The target was a CULT domain-containing protein from Desulfocurvibacter africanus, possibly just one domain of it. Its site combined aromatic side chains, exposed backbone and the N-terminal segment, and the binder was a 69-residue minibinder.

Target sequence: MVRLFGSLDTNARFSAHSECPLLRGAEECKSDWQAPAANAESIEDRKPRFLLCKTCLHRVTAENARTEVQGKHVHVFCNPYGLVFEIGCFGAAPGCAPLGLPSLEFTWFPGYEWQVGVCRGCRAHLGWRYIAVHGGEFYGLILANLVGE

Starting binder: QPVFRMTLEEFREFLRRQPGLFRVYLRVINIRLDPGRTVEEAIDELSDEELQVIRQMIRIFPWRRARRQ

Predicted complex (target, then binder):
Amino acid sequence: MVRLFGSLDTNARFSAHSECPLLRGAEECKSDWQAPAANAESIEDRKPRFLLCKTCLHRVTAENARTEVQGKHVHVFCNPYGLVFEIGCFGAAPGCAPLGLPSLEFTWFPGYEWQVGVCRGCRAHLGWRYIAVHGGEFYGLILANLVGE
Amino acid sequence: QPVFRMTLEEFREFLRRQPGLFRVYLRVINIRLDPGRTVEEAIDELSDEELQVIRQMIRIFPWRRARRQ
């Protein structure tokens, strides 16, 4: 007998509503990503504008973490089920937790393995973490699942 | 037929024809099959509840569309 839901952490029951409940059974958020944003000692730049989880307003990433992958920040993909994802690429997303083991199968970014990425605050699906063989990483976050500030 | 409109038994057969999809699902949830068990055997033993869960999960996989000129 296969034990798909055995000793997974938490109640890994999955439900049919729009966020994917399988992703809710992931690890808990550690202390929130909340940097001391009021640290006046930073000289590099102004306080970053944050991008928040649309569902729970948890801080996921910041505008200054935007990056380009394959020459673009924004990528649009359609999966075989007709879902369209508009993805922004980010070099870091401390509020996004990757789940499970990386997979190369079907990846949208050749040379990158992917993991499902969820909000550390509410575990709503935010996108994917991508890991290159060369040790680089980025987060492909669904822009419709984020809100500014 | 869209996956979410299949009966659960039609979906089980869909998984049998696409065992790589089930392998990816197992990686996403970090589950290993028992030693010596095949993917095909595991698919045959899925409960209705398990089939429903898998059907929901694969909707968010970052699949490339197969392209053929």
């Amino acid at each position: 007998m296969v034990r798909l839901f055995g000793s997974l952490d938490t109640n890994a029951r999955f439900s049919a509503h729009s966020e994917c409940p399988l992703l809710r059974g992931a690890e808990e958020c550690k202390s929130d990503w909340q940097a001391p944003a009021a640290n006046a000692e930073s000289i590099e730049d102004r306080k970053p504008r944050f991008l928040l989880c649309k569902t729970c307003l948890h801080r996921v990433t910041a505008e200054n973490a935007r990056t380009e992958v394959q020459g673009k920040h924004v990528h649009v993909f359609c999966n075989p089920y007709g879902l369209v994802f508009e993805i922004g690429c980010f070099g870091a997303a401390p509020g996004c937790a990757p789940l499970g083991l990386p997979s190369l199968e079907f990846t949208w970014f050749p040379g990158y393995e992917w993991q499902v990425g969820v909000c550390r605050g509410c575990r709503a699906h935010l996108g994917w973490r991508y890991i290159a063989v060369h040790g680089g990483e980025f987060y492909g976050l669904i822009l419709a699942n984020l809100v500014g500030e | 037929q869209p996956v979410f409109r299949m009966t659960l038994e039609e979906f089980r057969e869909f998984l049998r024809r696409q065992p790589g999809l089930f392998r990816v699902y197992l990686r996403v949830i970090n589950i290993r099959l028992d030693p010596g068990r095949t993917v095909e055997e595991a698919i045959d033993e899925l409960s209705d509840e398990e089939l429903q869960v898998i059907r929901q999960m694969i909707r968010i996989f970052p699949w490339r569309r197969a392209r053929r000129q």

At the start, binder residues 58–65 lay against target N79, Y81, W108, W114 and W128, while the binder's second helix reached target L101, E105 and F106. All structures and outcomes here were computed, and none was checked by experiment. Each variant was made from the baseline, the best design up to that point, and every swap was in the binder.

## Variant 1: Y25N, R37Y, P62A

This trio was predicted to be strongly unfavorable for binding, and no reliable pose emerged. Binder P62 had nestled against target W108, W114 and W128, R37 had met target M1 and V2, and Y25 had grazed target F5 and F14. Losing proline's ring among the tryptophans was a plausible cause, but it was not isolated.

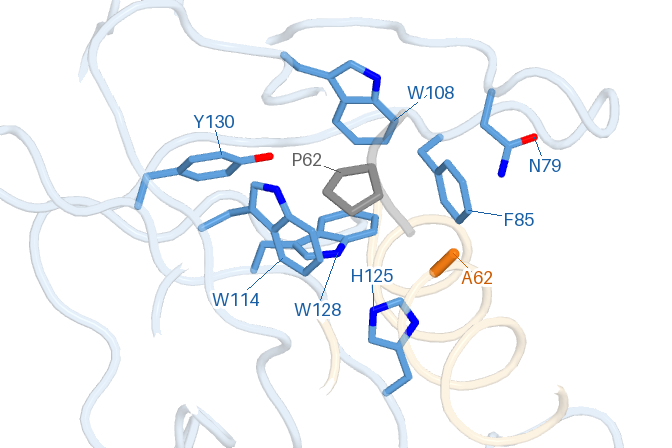
P62A is overlaid on the earlier pose near target W108, W114 and W128, with the old side chain gray, the new one orange and target residues blue. Dashes in these pictures mark polar contacts in a single prediction; the text follows the consensus of the predictions, so the two can differ.

## Variant 2: E50D, V53L, P62K

These swaps were a large step backward in predicted binding, again without a dependable pose. Binder E50 and V53 had contacted target F5 and F14, respectively. A long, charged lysine seemed a poor substitute for P62 in its aromatic surroundings, though the other swaps may have contributed.

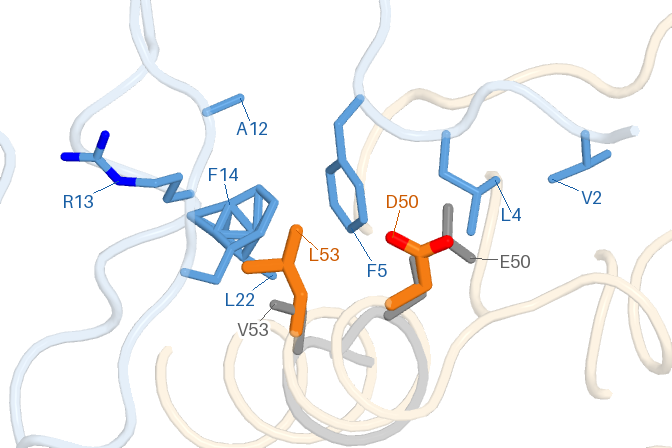
E50D and V53L are overlaid on the earlier pose near target F5 and F14.

## Variant 3: Q18E, I29R, W63Y

With these swaps, predicted affinity increased, and all three entered the baseline. Binder Y63 kept tryptophan's contacts with target P80 and F106 and its backbone hydrogen bond to W108, while trading Y81 for N79. Binder E18 newly brushed target F106, and R29 brushed target D9 instead of isoleucine's hydrophobic neighbors. The pose shifted, costing binder P62 its hydrogen bond and I31 its contact with target L4. The smaller aromatic may have fitted better, but no swap could be credited alone.

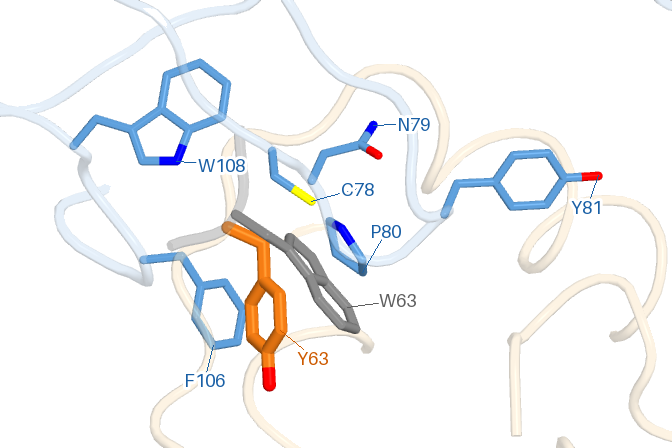
W63Y is shown with target N79, P80, Y81, F106 and W108.

## Variant 4: V28L, M57V, R59I

Together, these made the modelled binder bind worse. In a shifted pose, binder L28 lost valine's contact with target W114, kept V116 and reached A26 and L99. Binder I59 retained arginine's contacts and added target L83, while position 57 stayed marginal. Leaving W114 may have mattered more than the additions.

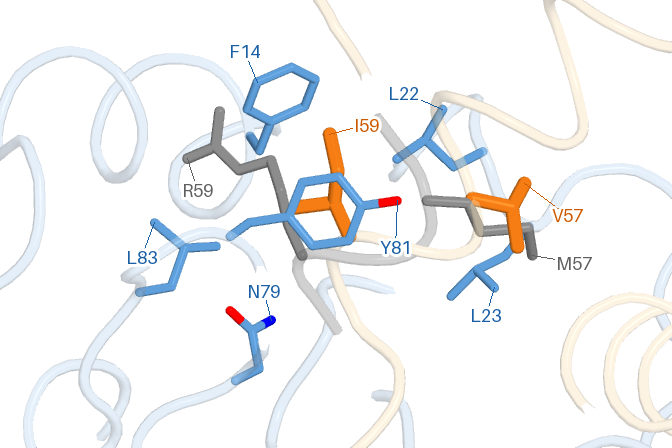
R59I and M57V are shown with target F14, L22, N79, Y81 and L83.

## Variant 5: Q56E

With Q56E, binding was expected to stay about the same. Glutamine had only skimmed target Y81, whereas glutamate rested against target F5, and the shifted pose let binder R55 form a backbone hydrogen bond with target Y81. These contacts brought no clear benefit, and Q56 stayed.

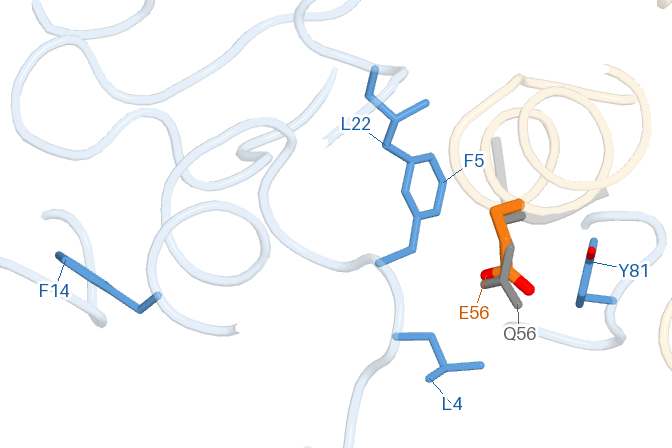
Q56E is shown with target F5 and Y81.

## Variant 6: N30E

Going by the prediction, the N30E variant may well bind more tightly than the baseline, and it was carried forward. Asparagine had contacted target L101, and the longer glutamate covered G100 too. As the pose adjusted, binder R23 came against target E105. The extra reach plausibly helped seat the second helix.

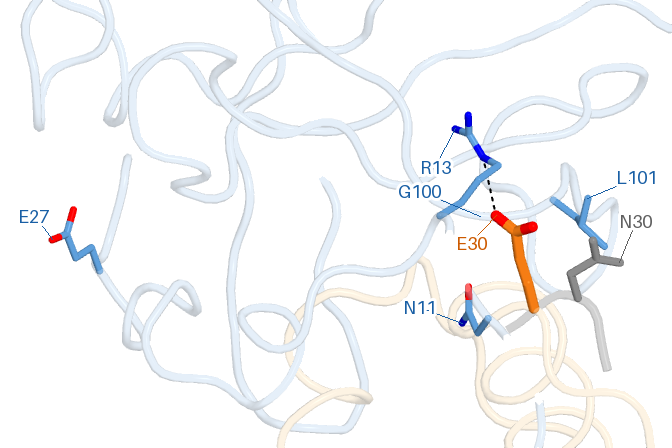
N30E is shown with target G100 and L101.

## Variant 7: L21V, E50Y, Q56F

This combination was computed to be highly unfavorable. Binder V21 still met target F106, Y50 gained target F5, and F56 grazed target F14 instead of Y81. The pose moved, also bringing binder I60 to target F14. The contacts did not explain the loss.

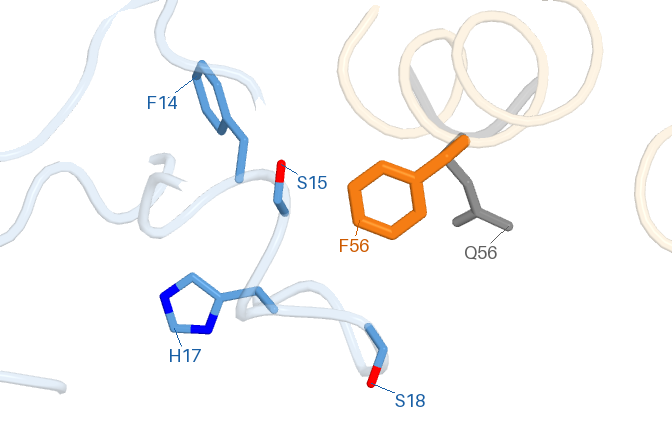
Q56F is shown near target F14 and H17, with the old binder overlaid on the new pose.

## Variant 8: R29M

For predicted binding, R29M was a major step back. Arginine had no stable target contact in this baseline, and methionine found target F5. However, the pose shifted, and binder R23, E30 and R59 lost contacts with target E105, L101 and L83, respectively. The new hydrophobic contact may have drawn the binder out of position.

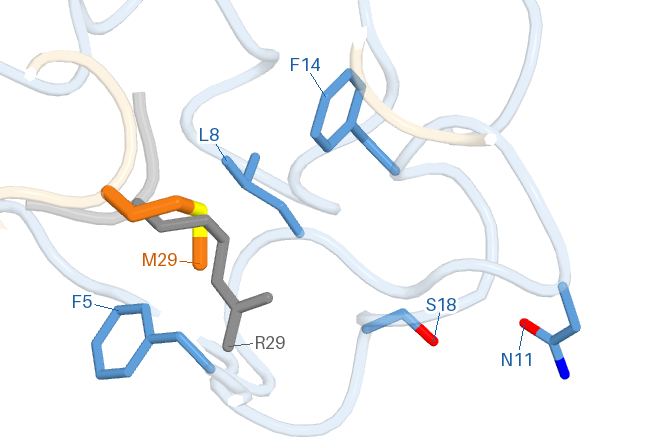
R29M is shown with target F5, L8 and F14.

## Variant 9: L21Y

As a result of L21Y, computed affinity fell sharply. Tyrosine contacted target F106 as leucine had, but the binder moved and its R23 lost packing against target E105. The larger ring may have fitted only by displacing the helix.

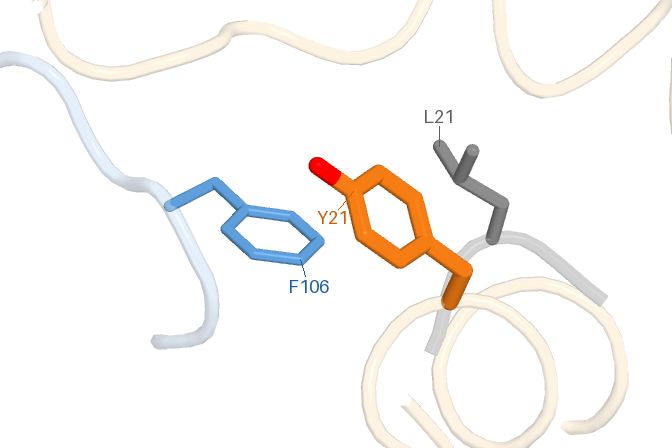
L21Y is shown with target F106.

## Variant 10: I60P

I60P made the binder a much poorer predicted partner, with no trustworthy pose. Isoleucine had leaned on target V116 and H125 and made a backbone hydrogen bond with W128. Proline has less reach, lacks an amide hydrogen and constrains the backbone, any of which could have spoiled that fit.

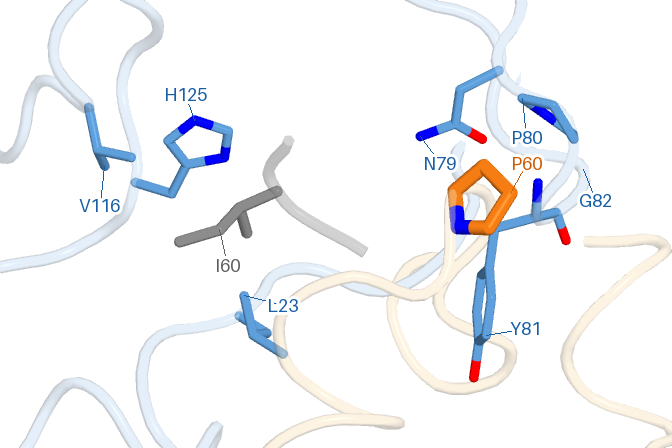
I60P is overlaid on the earlier pose near target V116 and H125.

## Variant 11: Y63H

With Y63H introduced, binding was expected to weaken greatly, and the binder could not be placed reliably. Tyrosine had covered target N79, P80 and F106. Since tryptophan had also been accommodated here, histidine was probably too small or too polar.

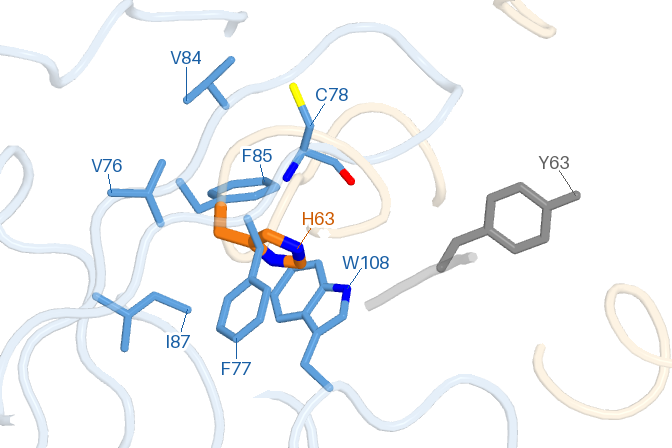
Y63H is overlaid on the earlier pose near target C78, F85 and W108.

## Variant 12: E30D

In the model, the E30D variant looked likely to bind less tightly. Aspartate kept target L101 but lost G100. In the altered pose, binder R27 gained target S103, but R23 lost its salt bridge to target E105 and V28 left target V116. Aspartate shares glutamate's charge and roughly asparagine's size, so length seemed to matter here.

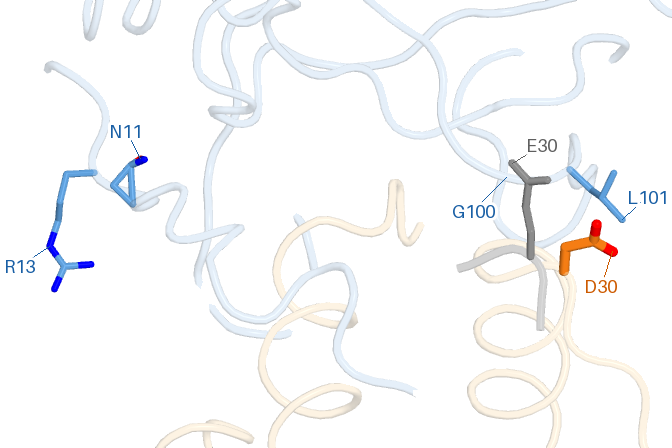
E30D is shown with target G100 and L101.

## Variant 13: F61P

F61P was predicted to be very unfavorable and left no convincing pose. Phenylalanine had made only light contact with target N79, W114 and W128. A proline directly before binder P62 may have distorted the backbone that presented the neighboring side chains.

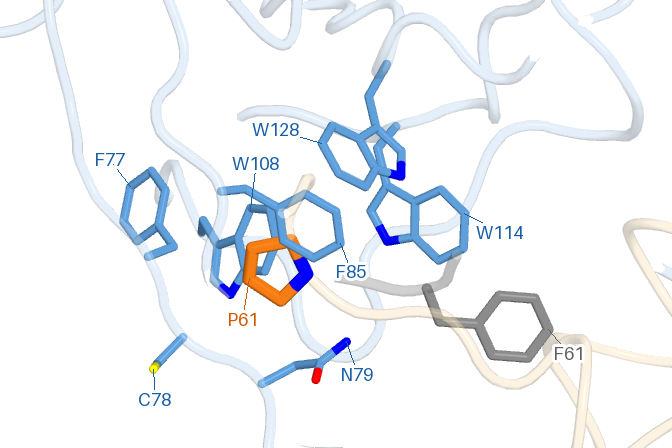
F61P is overlaid on the earlier pose near target N79, W114 and W128.

## Variant 14: L21K

L21K was a big setback in modelled binding. Lysine kept target F106 and added Y81, and binder F61 reached target V116. But the shifted pose broke binder R23's salt bridge and separated R59 from target L83. With valine and tyrosine also appearing in poor variants, leucine's particular shape seemed to suit this spot.

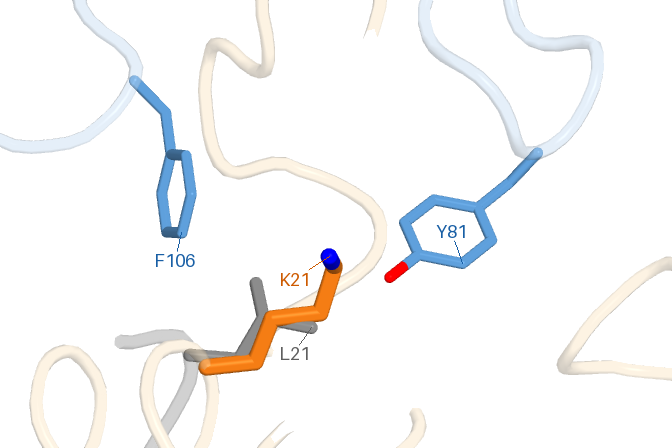
L21K is shown with target Y81 and F106.

## Variant 15: M57N

M57N lowered predicted affinity. Methionine had no persistent target contact, and asparagine just grazed target F14. The binder shifted, gaining contacts through R27 and I60 but losing R23's packing against target E105. Asparagine favors helices less than methionine does, so the effect may have been indirect.

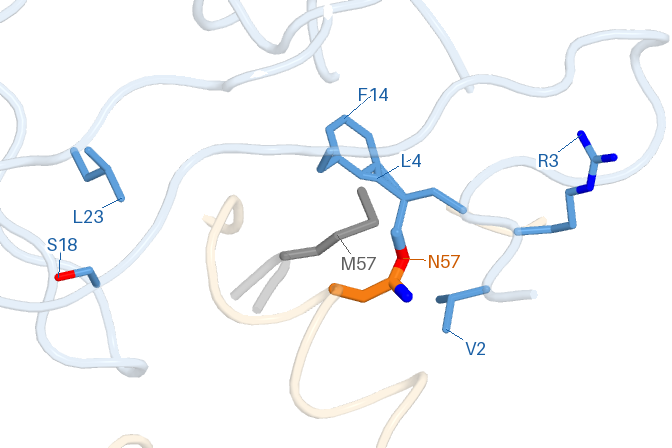
M57N is shown with target L4, F14 and L23.

## Variant 16: F4G, R23K, R29V

These swaps made the binder bind worse in the prediction. Glycine gave up most of binder F4's contact with target Y81, and lysine failed to keep R23's salt bridge to target E105. Binder V29 gained target F5. Either loss could have explained the result, as could replacing R29.

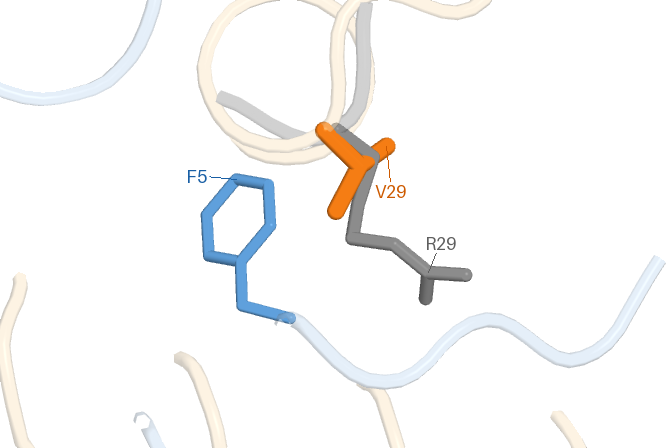
R29V is shown with target F5, with the old binder overlaid on the new pose.

## Variant 17: F4L, R29F, L33Y

With this set, binding was expected to weaken considerably. Binder L4 only skimmed target Y81 and L83, while F29 and Y33 gained target L99 and M1, respectively. The pose shifted, breaking binder R23's salt bridge and R27's backbone hydrogen bond with target L101. New hydrophobic contacts apparently did not make up for those losses.

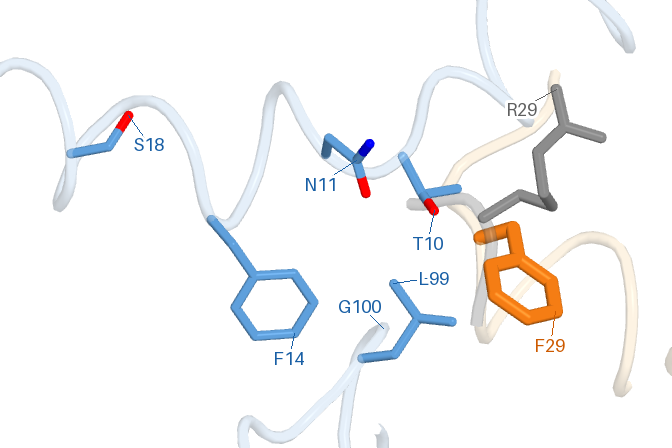
R29F is shown with target F14, L99 and G100.

## Variant 18: R55K

By the prediction, the R55K variant may well bind more tightly than the baseline, and it was kept. Lysine, like arginine, only brushed target Y81, although binder V28 gained contact with target F5. The local contacts offered no clear explanation.

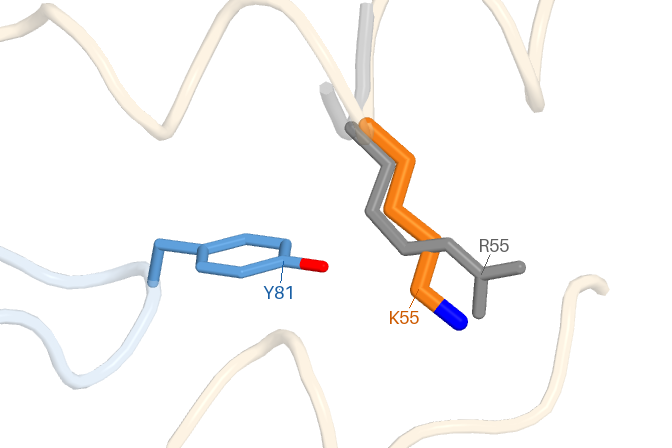
R55K is shown with target Y81, with the old binder overlaid on the new pose.

## What the target wants

The best design carried Q18E, I29R, N30E, R55K and W63Y. Its interface was confidently modelled, and its predicted binding was far better than the starting binder's.

Final binder: QPVFRMTLEEFREFLRREPGLFRVYLRVREIRLDPGRTVEEAIDELSDEELQVIKQMIRIFPYRRARRQ

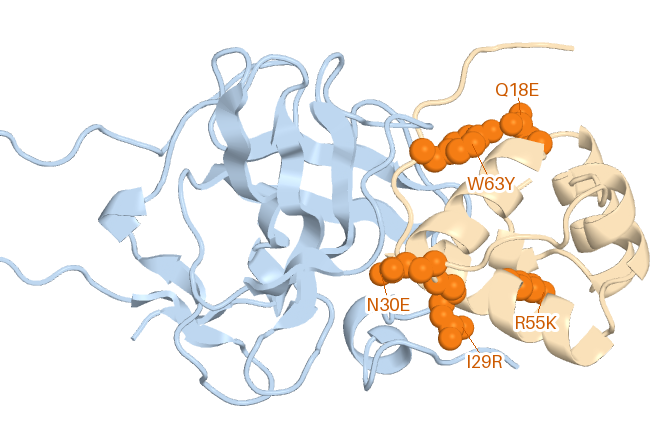
The final complex is shown with the target pale blue, the binder pale orange and the changed side chains as orange spheres.

The predictions favored an intact binder segment from 58 to 64, with backbone hydrogen bonds to target N79, F106, W108 and W128. Within it, they favored isoleucine at 60 against target V116 and H125, tyrosine at 63 beside target P80 and F106, and, less certainly, proline at 62 among the tryptophans. Binder V3 and F4 added contacts at target Y81.

In and just beyond the second helix, the preferred arrangement put binder L21 against target F106, V24 and V28 against target W114, R23 in a salt bridge with target E105, and a long E30 across target G100 and L101. Binder R27 hydrogen-bonded to the target backbone at L101 and P102. Arginine was favored at 29 and finally met target V2 and R3, while methionine at 57 lay against target L4 and F5, and lysine beat arginine at 55.

The predictions argued against proline at 60 or 61, histidine at 63, replacing L21, shortening E30, asparagine at 57 and hydrophobic residues at 29. Extra contacts often came with poorer predicted binding when the binder shifted and loosened its hold on target E105.